Side-chain changes in a nanobody against a DUF4258 protein

The target was a DUF4258 domain-containing protein from Pseudomonadota, possibly one domain of a longer chain. Its site comprised a helical face, neighbouring strands and loops, and a stretch near the amino terminus. The binder was a nanobody, numbered here sequentially along its chain. All structures and effects on binding were computed, and none was measured in a laboratory.

Target sequence: MKLGIVSSHARMSMKRRGIPPLALETLFAYGRIEHAPHGSRVVYFSRVGKAALSKLHPPKQIDRWADMYAVLDPQNEVITVGYRTNRIRRH

Starting nanobody: EVQLVESGGGVVQPGGSLRLSCVASRITSSLALMAWYRQTPGNQRDWLATINLGGNTNYADSVKGRFTVSRDNAKNTVYLQMNSLRPEDTALYYCRDSFGNYWGQGTLVTVSS

Predicted complex (target, then binder):
Amino acid sequence: MKLGIVSSHARMSMKRRGIPPLALETLFAYGRIEHAPHGSRVVYFSRVGKAALSKLHPPKQIDRWADMYAVLDPQNEVITVGYRTNRIRRH
Amino acid sequence: EVQLVESGGGVVQPGGSLRLSCVASRITSSLALMAWYRQTPGNQRDWLATINLGGNTNYADSVKGRFTVSRDNAKNTVYLQMNSLRPEDTALYYCRDSFGNYWGQGTLVTVSS
Repeated sequence: MKLGIVSSHARMSMKRRGIPPLALETLFAYGRIEHAPHGSRVVYFSRVGKAALSKLHPPKQIDRWADMYAVLDPQNEVITVGYRTNRIRRH
Repeated sequence: EVQLVESGGGVVQPGGSLRLSCVASRITSSLALMAWYRQTPGNQRDWLATINLGGNTNYADSVKGRFTVSRDNAKNTVYLQMNSLRPEDTALYYCRDSFGNYWGQGTLVTVSS
């Protein structure tokens, strides 16, 4: 599978984290896309998307991919791929 | 390799509507992320709208509320419904398989009184 929209930096991050191209393709196919500052967009699995993902893939794979996210620049190039953490921790 | 063919361009008056189609063939990928762009002479292609396989959409501010992207996965077709067209919408409109990075040839839209 050809990943024509993935930057060199993002490809290196995917390799380092063991994120296969199929995982990223699945994220783009079913993930929620939201605007972020400076014209960028963030793609991640919503609660609904995680449920849909569980119907398509083995449970172990779901656990690994469910917190994955990607950042697109204004030209739809993937500049970051990573895992979401809970960035807001409330007391 | 994915082949994309846009159609539905033409000449319309300001305030008019057009519906563009993008038909995909020779599909070797999921068409996971499909997008529409437009280009005026001497400028880069501007992103307009994106739709993924699951139906999630996103729009550039310049077209939000006027343009609607949709897809018919059984026909491997993506649509762009363009309403309330303005002279500044005059451009060559492209469909893109963003994930595979394949482009169509474009369809011309001219908005002129």

At the start, the nanobody's CDR1 and CDR2 loops lay against the target from Glu25 to His35, its CDR3 reached the helix and amino terminus, and its framework met target Arg41, Gln75 and Asn76. Each round changed the best design so far, called the parent.

Round 1. Asn52Phe in CDR2 and Arg96Leu in CDR3 were predicted to destabilize the complex greatly. Asn52 had hydrogen-bonded to the backbone of target Phe28, Ala29 and Gly31, while Arg96 only grazed the target. The variant had no reliable pose. A phenyl ring cannot replace an amide's hydrogen bonds, a plausible cause, although either change could have been responsible.

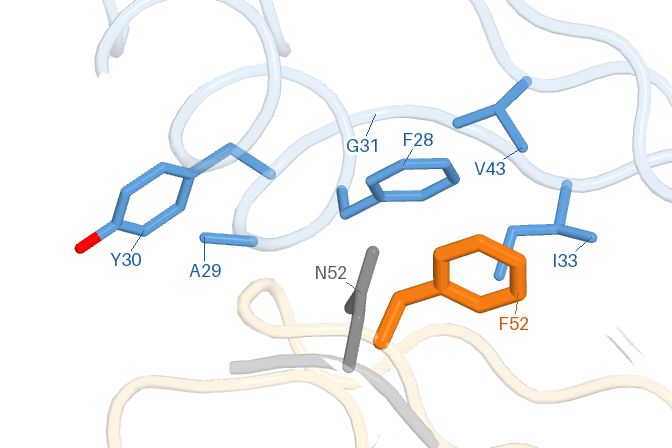
Asn52Phe laid onto the parent's pose near target Phe28 to Gly31, with the old side chain gray, the new one orange and target residues blue. The close-ups each come from a single predicted structure, whose polar contacts are dashed; only those that persist from model to model count as bonds in the text.

Round 2. With Thr50Ser in CDR2 and Arg96Ser, the nanobody was much less likely to bind, by the model. Thr50 had lightly brushed target Ile33 and Asn76, and such faint contacts did not explain why the pose became uncertain. Both rounds so far had removed Arg96, suggesting that it mattered more than its contacts implied.

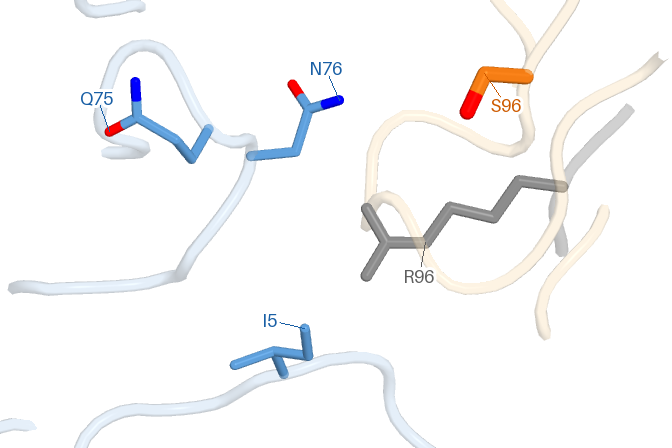
Arg96Ser beside target Ile5, Gln75 and Asn76.

Round 3. Gly54Tyr and Asn56Tyr, both in CDR2, left predicted stability about the same. Tyr54 kept the main-chain hydrogen bond to target Ala29 and added contact with Tyr30 and Val48. Tyr56 exchanged a bond to the target Gly31 backbone for packing along Gly31 to Ile33, while binder Asn58 stopped packing against target His35. Gains and losses apparently balanced, and the parent was retained.

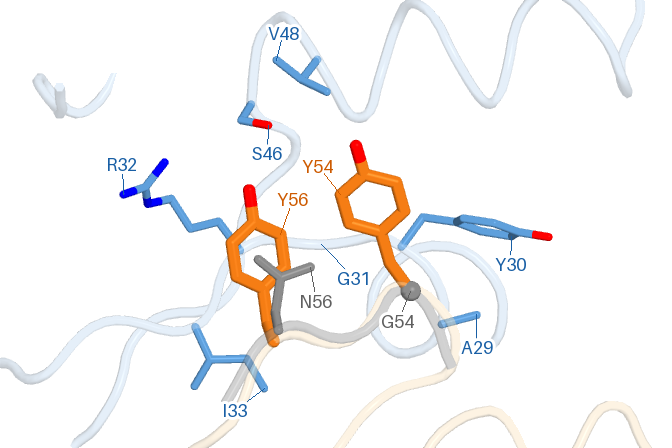
Gly54Tyr and Asn56Tyr with target Ala29 to Ile33, Ser46 and Val48.

Round 4. Asn101Tyr in CDR3 sharply destabilized the modelled complex. Asn101 had rested against target Gly4, and the tyrosine variant could not be placed with confidence. This position may have had little room for a larger, less polar side chain.

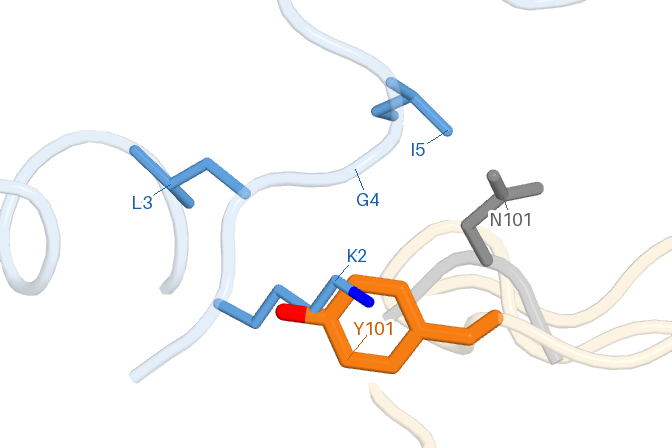
Asn101Tyr laid onto the parent's pose beside target Lys2 to Ile5.

Round 5. Combining Gly54Leu with Phe99Leu in CDR3 made binding less likely, by the model. Phe99 had contacted target Met1, Leu3, Leu24, Glu25 and Phe28, and its backbone had bonded to Gly4. No dependable pose emerged. Leucine may have covered this largely hydrophobic patch less fully, but its effect could not be separated from the change at 54.

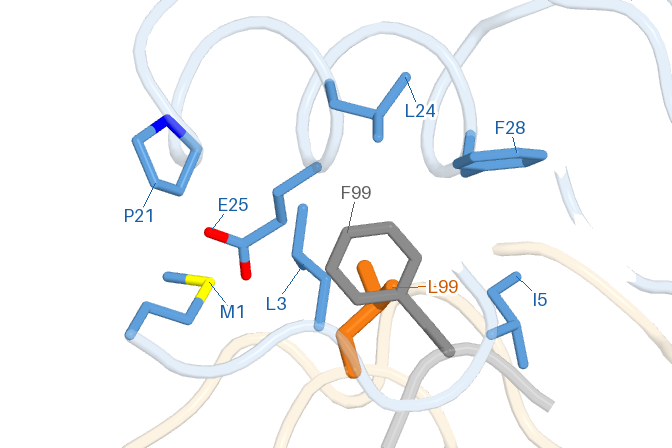
Phe99Leu among target Met1, Leu3, Leu24, Glu25 and Phe28.

Round 6. For Ser98Tyr in CDR3, the prediction was a much less stable complex. Ser98 had hydrogen-bonded to target Asn76, whereas the variant's binding geometry was unresolved. A long, rigid aromatic side chain was probably too large for the space.

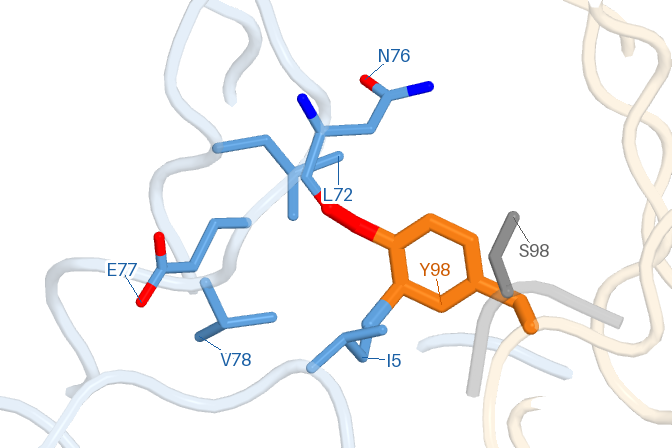
Ser98Tyr near target Ile5, Leu72 and Asn76 to Val78.

Round 7. Leu53Glu in CDR2, together with Phe99Ser, was predicted to destabilize the complex severely. Leu53 had lain against target Ala29 and Tyr30, and Phe99 against the hydrophobic patch. The variant lacked a trustworthy pose. Both changes put polar groups where nonpolar ones had packed, so either could have accounted for the result.

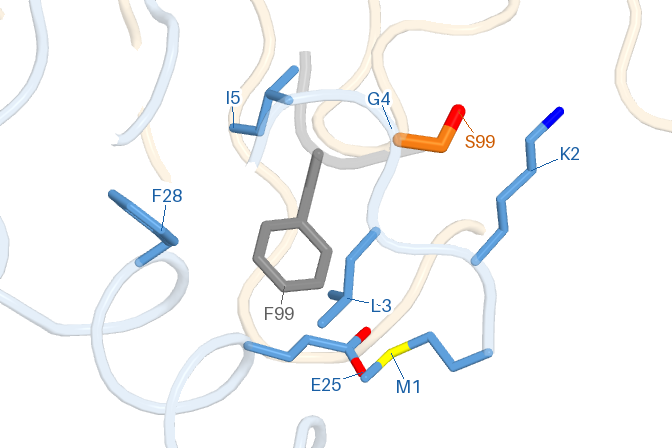
Phe99Ser laid onto the parent's pose near target Met1 to Ile5, Glu25 and Phe28.

Round 8. A variant carrying Phe99Leu and Gly100Tyr in CDR3 was about as likely to bind as the parent, by the model. Leu99 kept target Leu3, Glu25 and Phe28 but lost Met1 and Leu24. Where glycine had only skimmed target Lys2, Tyr100 covered Met1 to Leu3 and hydrogen-bonded to Glu25. The new ring may have compensated for the one removed. Neither change was kept.

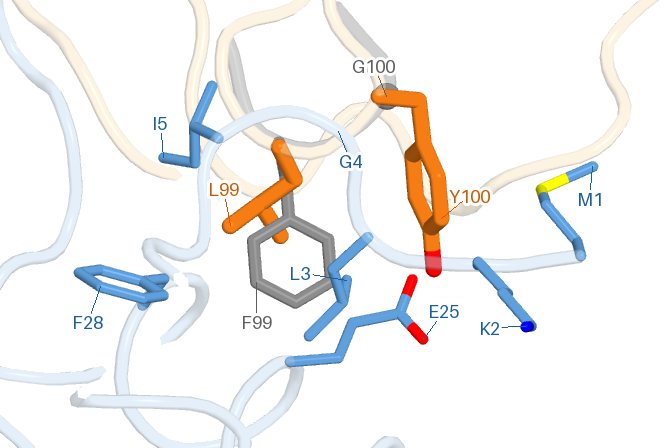
Phe99Leu and Gly100Tyr with target Met1 to Ile5, Glu25 and Phe28.

Round 9. Ser30Gln in CDR1 and Phe99Trp were predicted to stabilize the complex. Gln30 gave up serine's hydrogen bonds to target Glu25, leaving only light contact. Trp99 lay against target Leu3, Leu24, Glu25 and Phe28, without the earlier Met1 contact or Gly4 bond, and binder Asn58 lost its bond to target His35. The contacts therefore did not explain the gain, although the broader indole may have suited the patch. Both changes passed into the new parent.

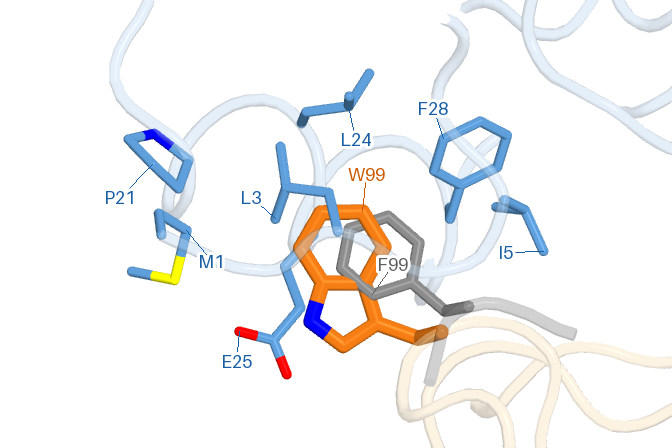
Phe99Trp near target Leu3, Pro21, Leu24, Glu25 and Phe28.

Round 10. Ala32Gly in CDR1 and Asn58Arg in CDR2 made the nanobody far less likely to bind, by the model, and no convincing pose was found. Ala32 had touched target Ala29, and Asn58 had met Ile33, His35 and Arg41. Glycine removed a packing methyl group, while arginine could have brought positive charge close to target Arg41. Either might have been costly.

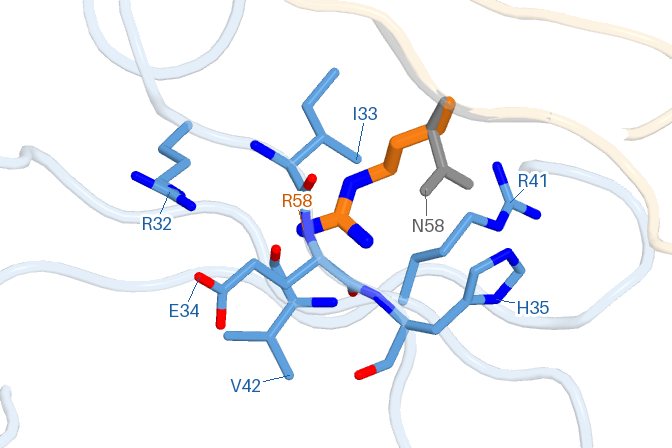
Asn58Arg laid onto the parent's pose near target Arg32 to His35 and Arg41.

Round 11. Ser98Ile alone was predicted to stabilize the complex greatly. In this parent, Ser98 had rested on target Ile5, whereas Ile98 packed against Phe28 and Asn76. The interface also shifted: binder Ala32 reached target Phe28 and framework Arg45 bonded through its backbone to target Gln75, though a few other contacts lapsed. A compact hydrophobic side chain apparently filled a space that could not accept tyrosine. The variant became the parent.

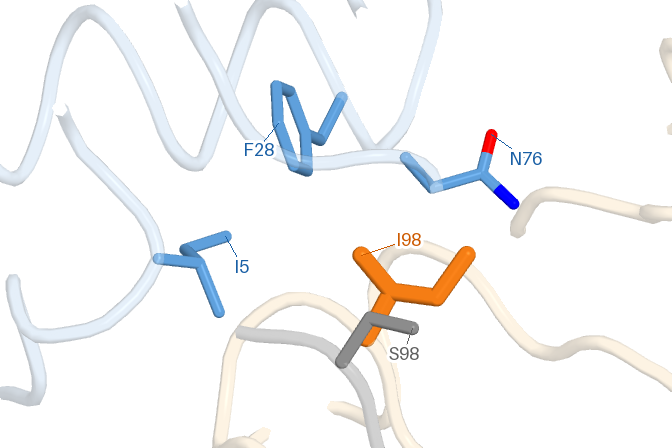
Ser98Ile among target Ile5, Phe28 and Asn76.

Round 12. Asn58Glu destabilized the predicted complex. Asn58 had by now formed hydrogen bonds to target His35 and the Ile33 backbone, and glutamate touched both residues without those bonds. Farther away, binder Arg96 lost a salt bridge to target Glu77, and the Arg45 and Ile98 contacts with target Gln75 and Phe28 disappeared. A charge against this strand may have unsettled the whole pose.

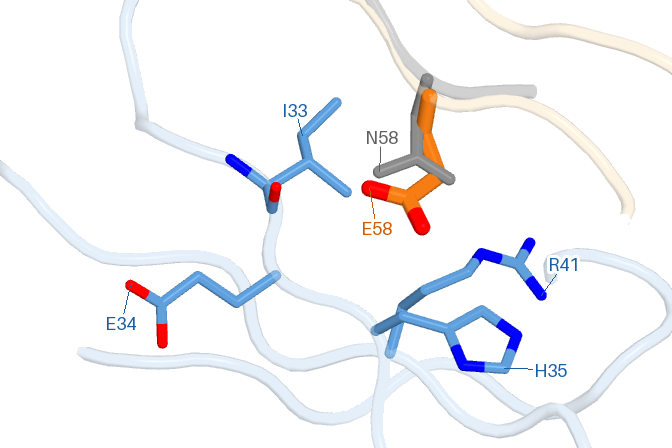
Asn58Glu beside target Ile33, Glu34, His35 and Arg41.

Round 13. With Gly100Pro, binding became less likely, by the model. Gly100 had made no persistent contact, and proline only grazed target Leu3 and Gly4. Binder Ile98 lost target Phe28, while Trp99 lost target Pro21 and gained Val6. Proline's restricted backbone probably displaced its neighbours in the loop.

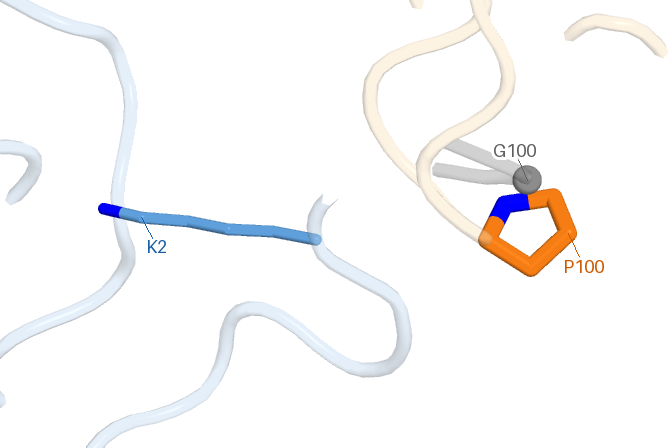
Gly100Pro near target Lys2.

Round 14. Leu53Ile had no appreciable effect on predicted stability. Isoleucine preserved the main-chain bond to target Ala29 and the packing against Ala29 and Tyr30, and binder Asn56 gained contact with target Gly31 and Arg32. The surface seemed to accept either isomer, and Leu53 was retained.

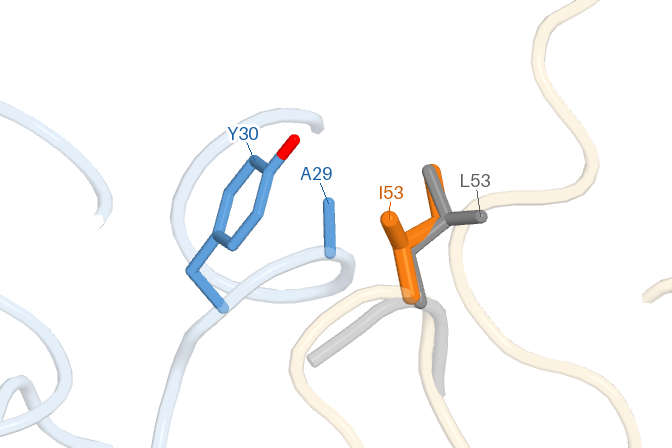
Leu53Ile against target Ala29 and Tyr30.

Round 15. Leu53Val and Asn101Leu together strongly destabilized the modelled complex. Val53 kept leucine's contacts, and Leu101 touched target Gly4 as well as Ile5, which Asn101 had contacted. However, the same Arg45, Arg96 and Ile98 interactions were lost as in round 12. Given round 4, replacing Asn101 was the likelier cause, though this was not isolated.

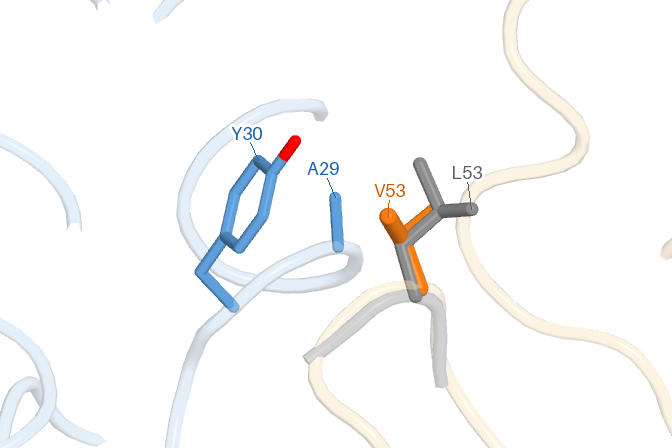
Leu53Val against target Ala29 and Tyr30.

Round 16. By the model, Leu33Thr in CDR1 with Tyr102Arg in CDR3 left the nanobody much less likely to bind, and its placement was uncertain. Leu33 had packed against target Phe28, which the shorter, more polar threonine might not reach. Tyr102 had no lasting target contact but could have supported its loop.

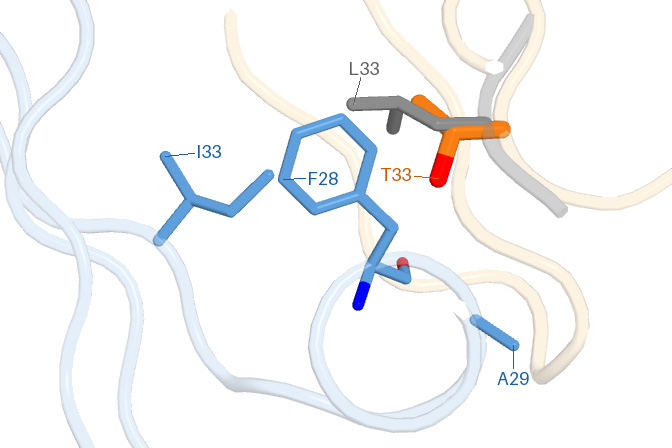
Leu33Thr laid onto the parent's pose near target Phe28, Ala29 and Ile33.

Round 17. Asn56Asp and Asn58Leu were predicted to stabilize the complex. Asp56 exchanged a hydrogen bond to the target Gly31 backbone for one to Ile33, and lay against Arg32, whose charge may have suited it. Leu58 gave up asparagine's hydrogen bonds but extended its packing from target Ile33 and His35 to Glu34 and Arg41. Their separate contributions were unknown, and both were kept.

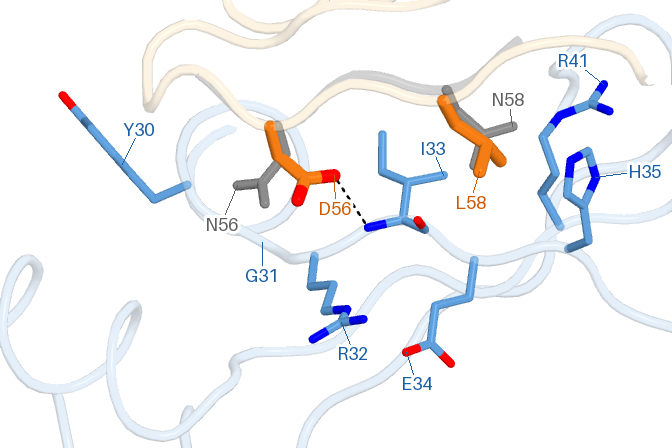
Asn56Asp and Asn58Leu along target Tyr30 to His35 and Arg41.

The best design overall came from round 17 and carried Ser30Gln, Asn56Asp, Asn58Leu, Ser98Ile and Phe99Trp. It had a confidently modelled interface and was predicted to be far more likely to bind than the starting nanobody.

Final nanobody: EVQLVESGGGVVQPGGSLRLSCVASRITSQLALMAWYRQTPGNQRDWLATINLGGDTLYADSVKGRFTVSRDNAKNTVYLQMNSLRPEDTALYYCRDIWGNYWGQGTLVTVSS

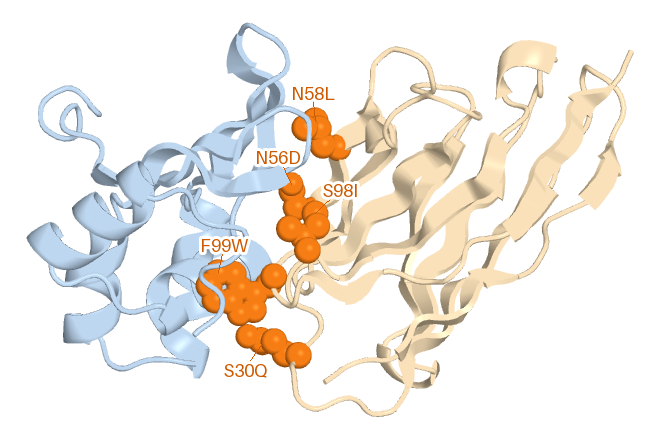
The final complex, with the target pale blue, the binder pale orange and side chains that differ from the start as orange spheres.

The predictions favored hydrophobic packing around target Phe28, supplied by binder Ala32, Leu33, a compact isoleucine at 98 and a large aromatic at 99, where tryptophan also reached target Ile5, Pro21 and Leu24. Along the helix end and adjoining strand, they favored backbone hydrogen bonding by binder Asn52 and Asp56, leucine or isoleucine at 53, and an uncharged residue such as leucine at 58. Polar contacts completed the interface: binder Gln30 met target Glu25, Tyr37 and Arg45 met target Gln75, and Arg96 paired with target Glu77.

The predictions argued against tyrosine at binder position 98, proline at 100, larger and less polar residues at 101, and charge at 58. Replacing Leu33, Asn52 or Arg96 also looked risky, although each was tested only alongside another change.